Side-chain preferences of a minibinder against a probable molybdenum cofactor guanylyltransferase

The surface that the binder covered on its target, a probable molybdenum cofactor guanylyltransferase from bacteria, ran from the C-terminal helix, across a stretch near the N-terminus, to a cluster of glutamates. It offered tyrosines and aliphatic side chains at one end and negative charge at the other. The binder was an 80-residue minibinder that met this surface with two helices. No assay was involved: all structures and binding outcomes described here were computed rather than measured.

Target sequence: MYSDITGIILAGGKSSRMGVNKSFLRLGNQTIIERITDLMNSLFKEVIIITNTPEEYEFLNRSLHKDIYIGYGPLGGIHSGLIYSKTEKNFVISCDVPRMTKEMIEYIVNFQTHKPIVFCQAGGYHQPLVGIYKKKIIVEIEKFLSDNTKTADKSFHHFLKDVNAELIDPKDLPFYKDEIFFNVNNPDDYSLILSEYY

Starting binder sequence: SEEAIRRTRQAIVQVLIKLQKPNYPMRRAGAKYRKAQAEGKATGRVTREFQAEMRKLRAIRAGVYRELKEQEDKLARLKQ

Predicted starting complex, target first:
């Protein structure tokens, strides 16, 4: 169990493509947020949840915080997570990846690098909402947000181009399977993942 | 058949999504009522209104659970 790394869960609101808050979709006997929280609790001594509707997440009994910079999407969530964290090294995860495994997270958190951000390229895409973010990047986030205030989703993508991130290619790891980074973004994705339970 | 199994899984997806509709207001109503209790503002009227809302939402949720059970039973029969 890591005591020097804070787990940060980004728990968003209603998804436009799903029509509901996907954190609360069920996979078997658990919601996605319950599944992610259990995984993170198994790894990190401290786990915090960033949500703009904290009343919905009270049952999880973890620290709940809202975005400090409202309207900036995932970058705002990461920023708030880093502000409220008490550790330099932090593992950020969104509810998009309900098949994430302990082994994949352990590989990411133990990856040796001097870079302040670490995430995978997996499933044909960069996976920046599953990775290490060091607290020292708060200054860079705040500078970026003050310069680019209008378009949160475009801002996160552009922010990542300007920062020095370590990119892991996990394809040859003995435990790796592409489904670890399967994203649930729409009802068809949800149907596909449910075929494993029905 | 495989197509029948696939269609039934899709129906289950829609029922599970539908289940979220009563669950969200139930969580919000519960949080609001607990706050009222902590602030000493859970009057008899507030408590009765909360209980009535929860009763309606639980009835909706029970209907969705019945739909889910029907689809799960259908799927089990299709898969033997």
């Amino acid at each position: 169990m890591y005591s020097d790394i804070t787990g940060i869960i980004l728990a968003g609101g209603k998804s436009s493509r799903m029509g509901v808050n996907k954190s609360f979709l069920r996979l078997g006997n658990q919601t996605i947020i319950e599944r992610i929280t259990d995984l993170m609790n198994s790894l990190f001594k401290e786990v915090i949840i960033i949500t703009n509707t904290p009343e919905e997440y009270e049952f999880l009994n973890r620290s709940l915080h809202k975005d400090i910079y409202i309207g900036y999407g995932p970058l705002g969530g990461i920023h708030s997570g880093l502000i409220y964290s008490k550790t330099e090294k932090n593992f950020v995860i969104s509810c998009d990846v309900p098949r994430m495994t302990k082994e994949m997270i352990e590989y990411i958190v133990n990856f040796q690098t001097h870079k302040p951000i670490v995430f995978c390229q997996a499933g044909g895409y960069h996976q920046p909402l599953v990775g290490i973010y060091k607290k020292k990047i708060i200054v860079e986030i705040e500078k970026f947000l003050s310069d680019n205030t209008k378009t949160a989703d475009k801002s996160f993508h552009h922010f990542l181009k300007d920062v020095n991130a370590e990119l892991i290619d996990p394809k040859d790891l003995p435990f790796y399977k592409d489904e670890i980074f399967f994203n649930v973004n729409n009802p068809d994705d949800y149907s596909l993942i449910l075929s494993e339970y029905y | 058949s495989e197509e029948a199994i696939r269609r039934t899984r899709q129906a289950i997806v829609q029922v599970l999504i539908k289940l979220q509709k009563p669950n969200y207001p139930m969580r919000r109503a519960g949080a609001k009522y607990r706050k009222a209790q902590a602030e000493g503002k859970a009057t008899g009227r507030v408590t009765r209104e909360f209980q009535a809302e929860m009763r309606k939402l639980r009835a909706i949720r029970a209907g969705v659970y019945r739909e889910l059970k029907e689809q799960e039973d259908k799927l089990a029969r299709l898969k033997q």

In the starting design, the binder's first helix laid R9, Q10, I12, V13, L16 and I17 along target residues P187 to Y198. Further on, binder Q20 met target V20 and F24, and binder Y24, R27, A31 and R34 faced the target's E55, E56 and E58. From the second helix, binder E72, L75 and K79 converged on the target's terminal residue, Y198. Each candidate carried one change and was compared with the current lead, the best design up to that point, which at first was the starting design.

The first candidate carried L19H, at a first-helix leucine that only grazed R26 in a target loop. It was predicted to bind more weakly than the current lead and was set aside. The complex could not be modelled with confidence, and the leucine's marginal contact did little to explain the loss. The lower tendency of histidine to form helices may have contributed.

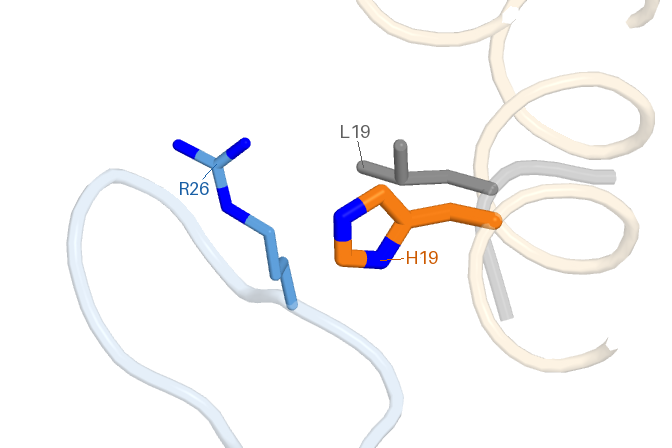
Binder change L19H beside target R26, with the old side chain in gray, the new one in orange and the target residue in blue. Throughout, dashed lines are the polar contacts of just the one model drawn; the text counts only contacts that most of the models share.

L16I altered a binder leucine that lay against Y190 and L194 of the target's C-terminal helix. Predicted affinity was lower, and no reliable placement emerged for the isoleucine. The two residues are equal in size and similarly hydrophobic, so shape was the likely cause: isoleucine branches next to the backbone, which restricts how it can sit in a helix.

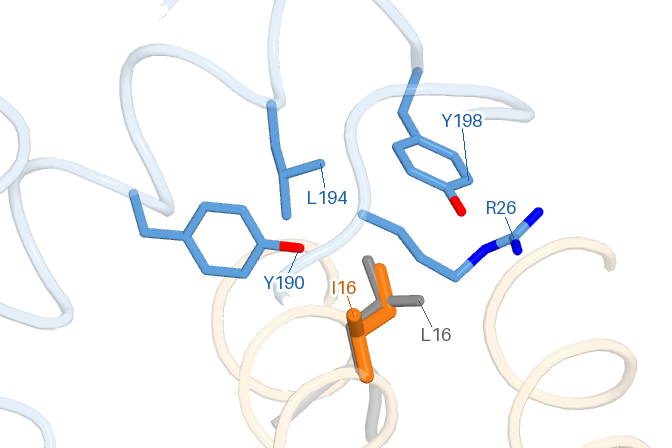
Binder change L16I with target R26, Y190, L194 and Y198.

At the same site, L16V replaced the leucine touching target Y190 and L194 with valine. The predicted effect was strongly negative, and the binding geometry was uncertain. Valine branches like isoleucine but is shorter, so it probably combined an awkward shape with too little reach.

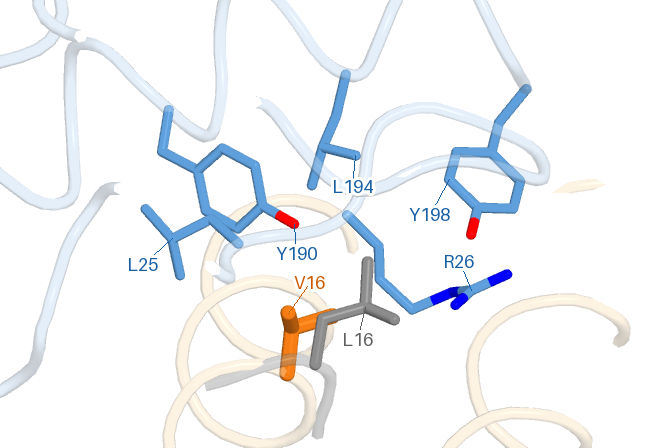
Binder change L16V with target L25, R26, Y190, L194 and Y198.

Binder Q10, which formed a hydrogen bond with target S191, became leucine in Q10L. Predicted affinity was about the same, and the current lead was retained. The leucine only brushed target D188 and S191. The original hydrogen bond thus appeared to be worth little, as is common where water can offer an equivalent partner.

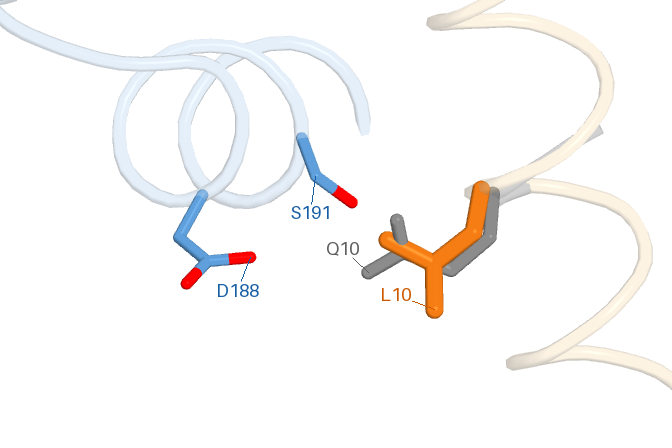
Binder change Q10L near target D188 and S191.

In R27I, isoleucine took the place of a first-helix arginine that rested on target F24 and formed a salt bridge with target E56. This candidate was predicted to bind far more weakly. Its contacts could not be assigned reliably, but a short, uncharged side chain cannot form that salt bridge, which plausibly accounted for much of the loss.

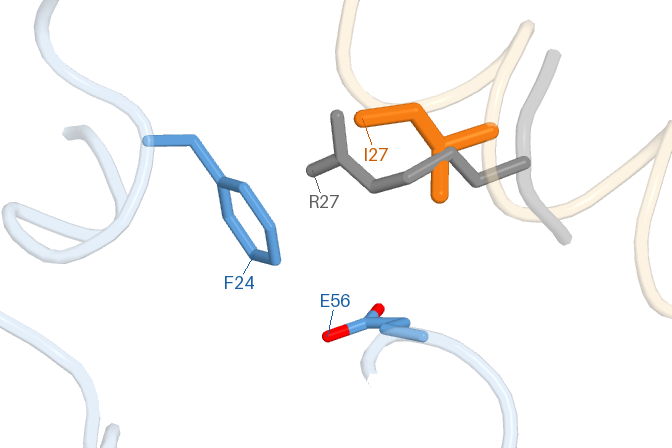
Binder change R27I with target F24 and E56.

I12F introduced an aromatic ring where the binder's isoleucine packed against target Y198. The change was expected to hurt considerably, and it yielded no trustworthy arrangement of the two proteins. Although aromatic rings can stack, this tyrosine was already surrounded by side chains from both binder helices, and there may have been no room for phenylalanine.

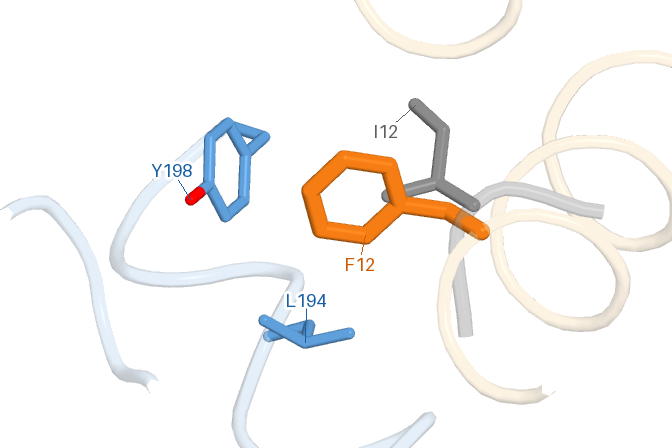
Binder change I12F with target L194 and Y198.

On the binder's second helix, E72N replaced a glutamate that both packed against target Y198 and formed a hydrogen bond with it. Predicted affinity was much lower, with the position of the asparagine left in doubt. Asparagine can form hydrogen bonds, but it is shorter and neutral, suggesting that reach, charge or both mattered here.

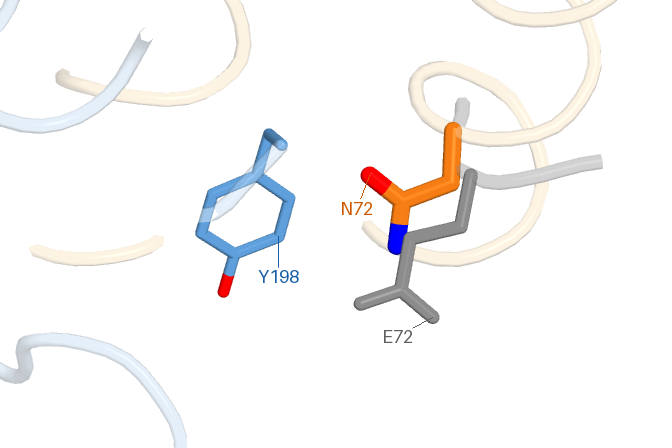
Binder change E72N beside target Y198.

R27W exchanged the binder arginine that contacted target F24 and E56 for tryptophan. Far weaker binding was predicted, and no dependable model of the complex resulted. A large ring might in principle pack on the phenylalanine, but it cannot supply a positive charge to the glutamate. Together with R27I, this suggested that hydrophobic surface was no substitute for a long, flexible, charged side chain.

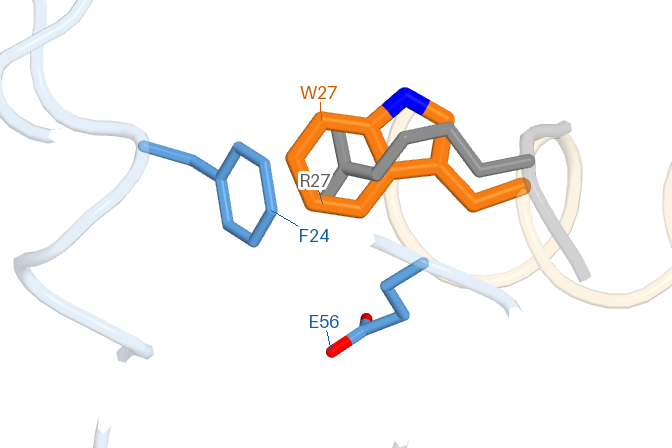
Binder change R27W, laid onto the earlier design's pose, with target F24 and E56.

The next candidate, Q20M, altered a binder glutamine that lay against target V20 and F24 and formed a hydrogen bond to the backbone of the latter. The predicted effect was negative. Where the methionine would settle was unclear. Since it is similar in length to glutamine, the site may have been less suited to a nonpolar tip than to a polar one.

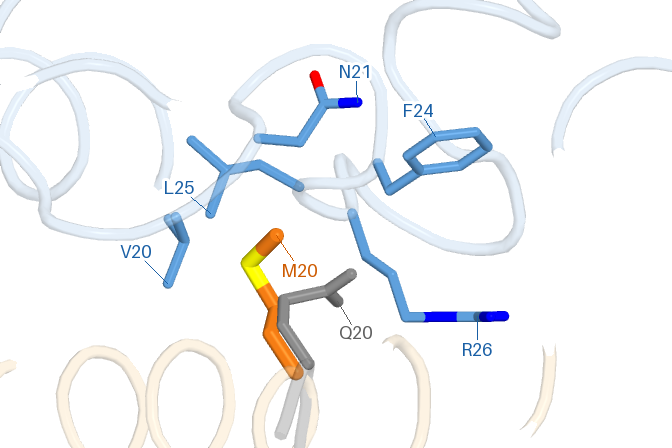
Binder change Q20M with target V20, N21, F24, L25 and R26.

E72L put leucine in place of the binder glutamate that was hydrogen-bonded to target Y198. The candidate was predicted to bind much more weakly and could not be placed on the target with any certainty. Leucine offers surface for packing, but its side chain cannot accept a hydrogen bond, so packing alone was probably insufficient.

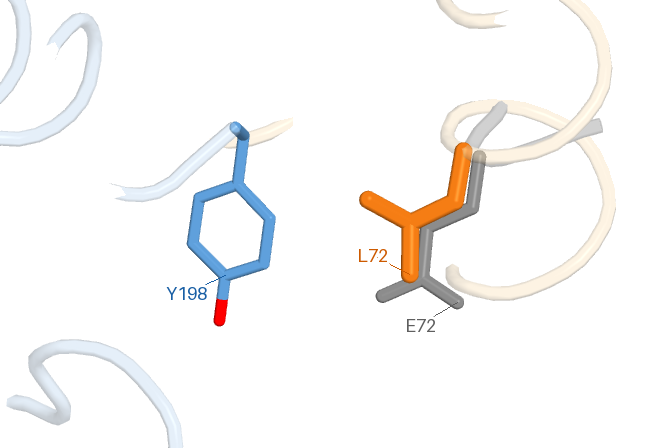
Binder change E72L beside target Y198.

With E72V, the same partner of target Y198 became valine. This change was expected to hurt severely, and its contacts were likewise unresolved. Asparagine, leucine and valine all lack the length and negative charge of glutamate, which offered the simplest reading of their shared outcome. The starting design remained the current lead.

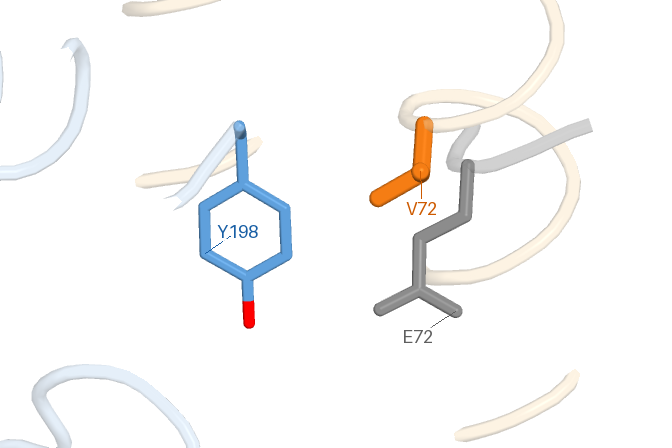
Binder change E72V beside target Y198.

Q20E converted the amide of binder Q20, which touched target V20 and F24 and bonded to the F24 backbone, into a carboxylate. Predicted affinity was much higher, and this candidate became the current lead. The glutamate still packed against target V20, but both the packing and the hydrogen bond with F24 were gone, so direct contacts did not explain the gain. One possibility was a longer-range attraction to the nearby target R26, although no salt bridge was modelled. That would also fit Q20M, which gave up the polar tip without gaining a charge.

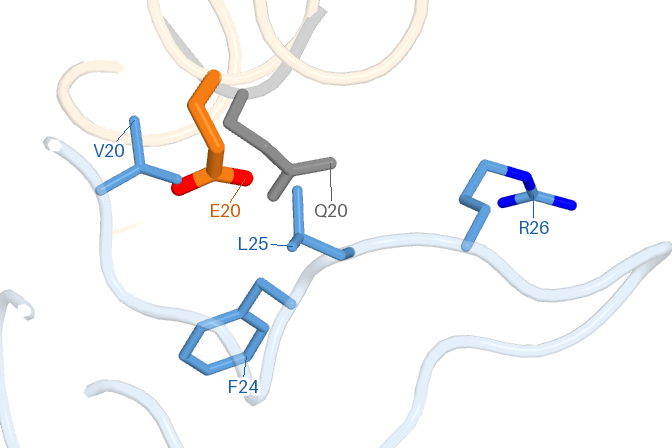
Binder change Q20E with target V20, F24, L25 and R26.

With E20 carried forward, V13Y enlarged a binder valine seated against target Y190, S191 and L194. The predicted effect was large and negative. The tyrosine touched target P187, Y190 and L194, and contacts shifted elsewhere: binder L16 left target Y190 and met R26, binder I17 lost target P187, and binder R34 gained packing against target E58. The bulky ring seemed to have disturbed the fit of its hydrophobic neighbours, at a cost that the new contacts did not repay.

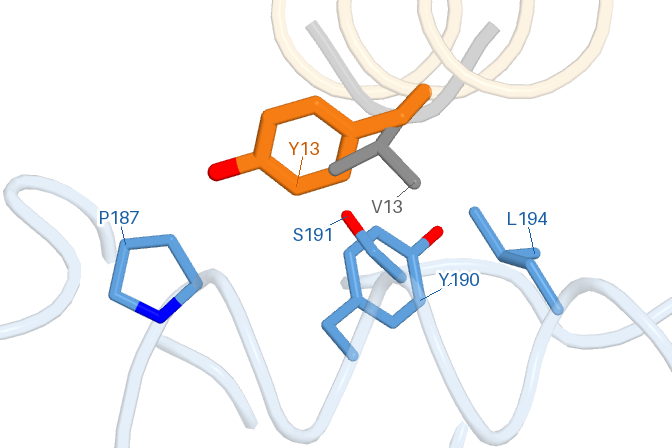
Binder change V13Y with target P187, Y190, S191 and L194.

L16G removed the binder side chain that lay on target Y190 and L194. Predicted affinity fell far below that of the current lead, and the bound arrangement was poorly defined. Glycine offers almost no packing surface and tends to destabilise helices, and either property could have been responsible.

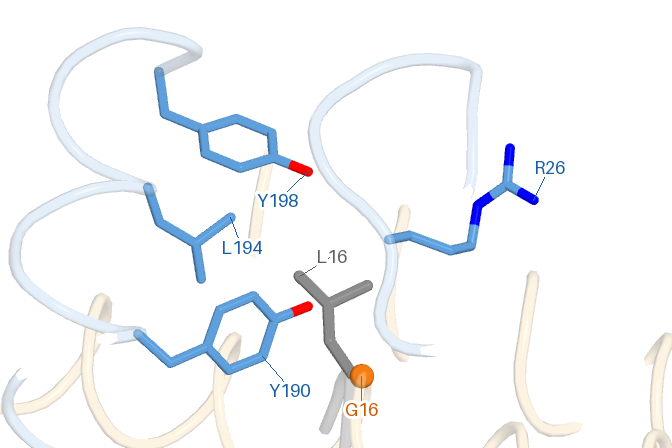
Binder change L16G with target R26, Y190, L194 and Y198.

In the current lead, binder I17 sat among target V20, P187 and Y190, and I17W replaced it with tryptophan. The resulting design was predicted to bind far more weakly. No convincing placement was obtained, but the junction between the target's loop and its C-terminal helix was probably too confined for so large a ring.

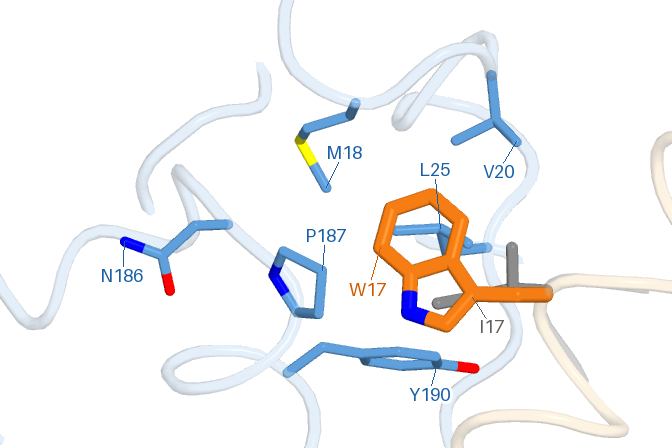
Binder change I17W with target M18, V20, L25, N186, P187 and Y190.

L16Y substituted tyrosine for the binder leucine in contact with target Y190 and L194. It was expected to hurt greatly. The tyrosine nevertheless kept those contacts, reached target R26 and Y198, and formed a hydrogen bond with Y198, while binder R9 lost its hydrogen bond to that residue's backbone. The contacts alone did not account for the outcome, though accommodating the ring may have strained the interface. Smaller, differently branched and larger residues had all fared worse than leucine, pointing to a requirement for its particular shape.

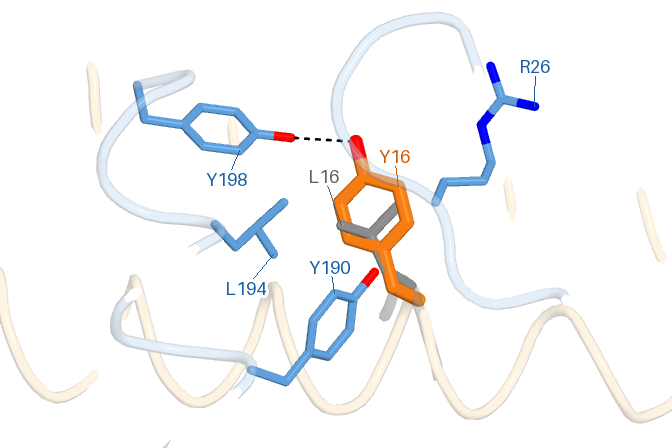
Binder change L16Y with target R26, Y190, L194 and Y198.

R28K concerned a binder arginine that formed a salt bridge with target E55 in the current lead. The predicted effect was roughly neutral, and the arginine was kept. Lysine made the same salt bridge, which suggested that either positive side chain could serve.

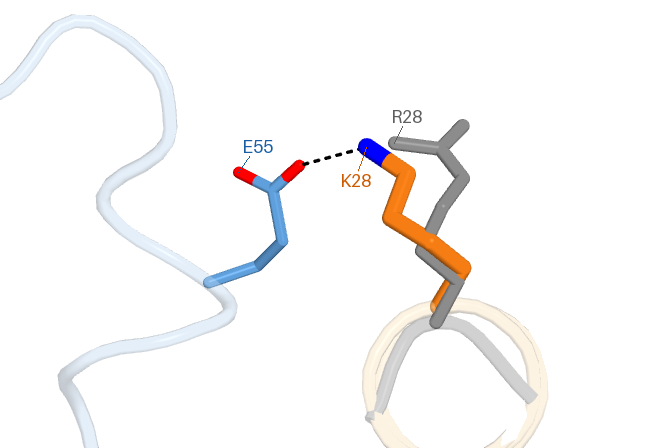
Binder change R28K beside target E55.

R9Y replaced a binder arginine that lay against target S195 and formed a hydrogen bond with the backbone of target Y198. This candidate was predicted to bind more tightly and became the current lead. The tyrosine gave up the hydrogen bond but packed against both S195 and Y198. Elsewhere, binder I12 gained contact with target L194, and binder I17 lost contact with target Y190. A rigid ring may have covered the end of the target's helix better than a flexible arginine did.

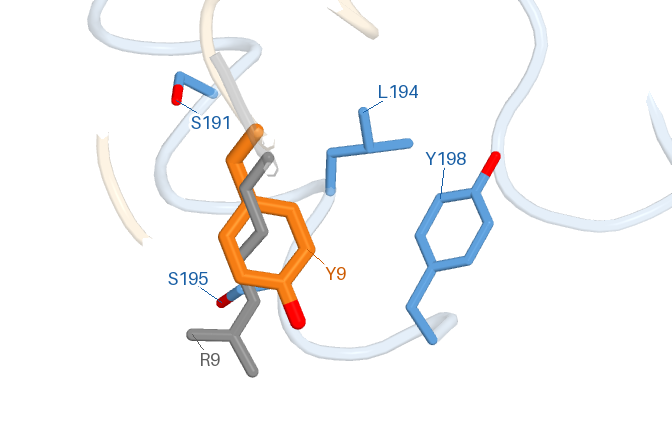
Binder change R9Y with target S191, L194, S195 and Y198.

The best design of the series combined Q20E and R9Y. It was predicted to bind far more tightly than the starting design, and its interface was modelled with confidence.

Final binder sequence: SEEAIRRTYQAIVQVLIKLEKPNYPMRRAGAKYRKAQAEGKATGRVTREFQAEMRKLRAIRAGVYRELKEQEDKLARLKQ

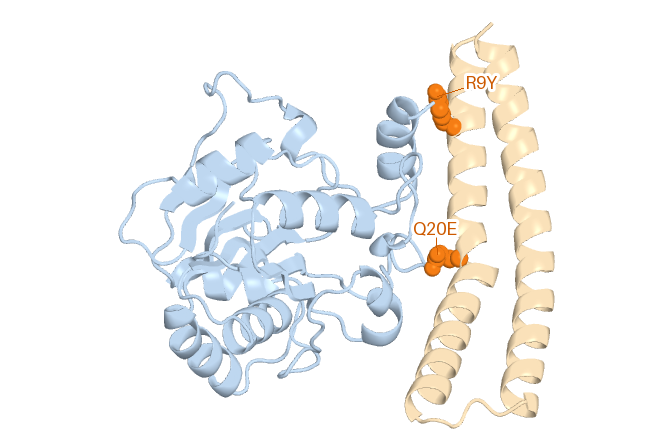
The whole final complex, with the target in pale blue, the binder in pale orange and the side chains changed by R9Y and Q20E as orange spheres.

Overall, the predictions favored a row of modestly sized aliphatic side chains, binder I12, V13, L16 and I17, against the target's C-terminal helix. The aromatic residue tried at each of these positions sharply lowered predicted affinity, and position 16 preferred leucine to every alternative examined. A ring was favored at the end of the row, where binder Y9 covered target S195 and Y198. Near the target's loop residues, the predictions preferred glutamate to glutamine or methionine at binder position 20, and leucine to histidine at position 19.

The predictions also favored long, charged side chains on either side of that row: binder R27 against target F24 and E56, and binder E72 against target Y198. Binder position 10 tolerated leucine, and position 28 accepted lysine. The changes to avoid, by these predictions, were adding bulk within the aliphatic row, shortening or reshaping binder L16, and replacing binder R27 or E72 with uncharged residues.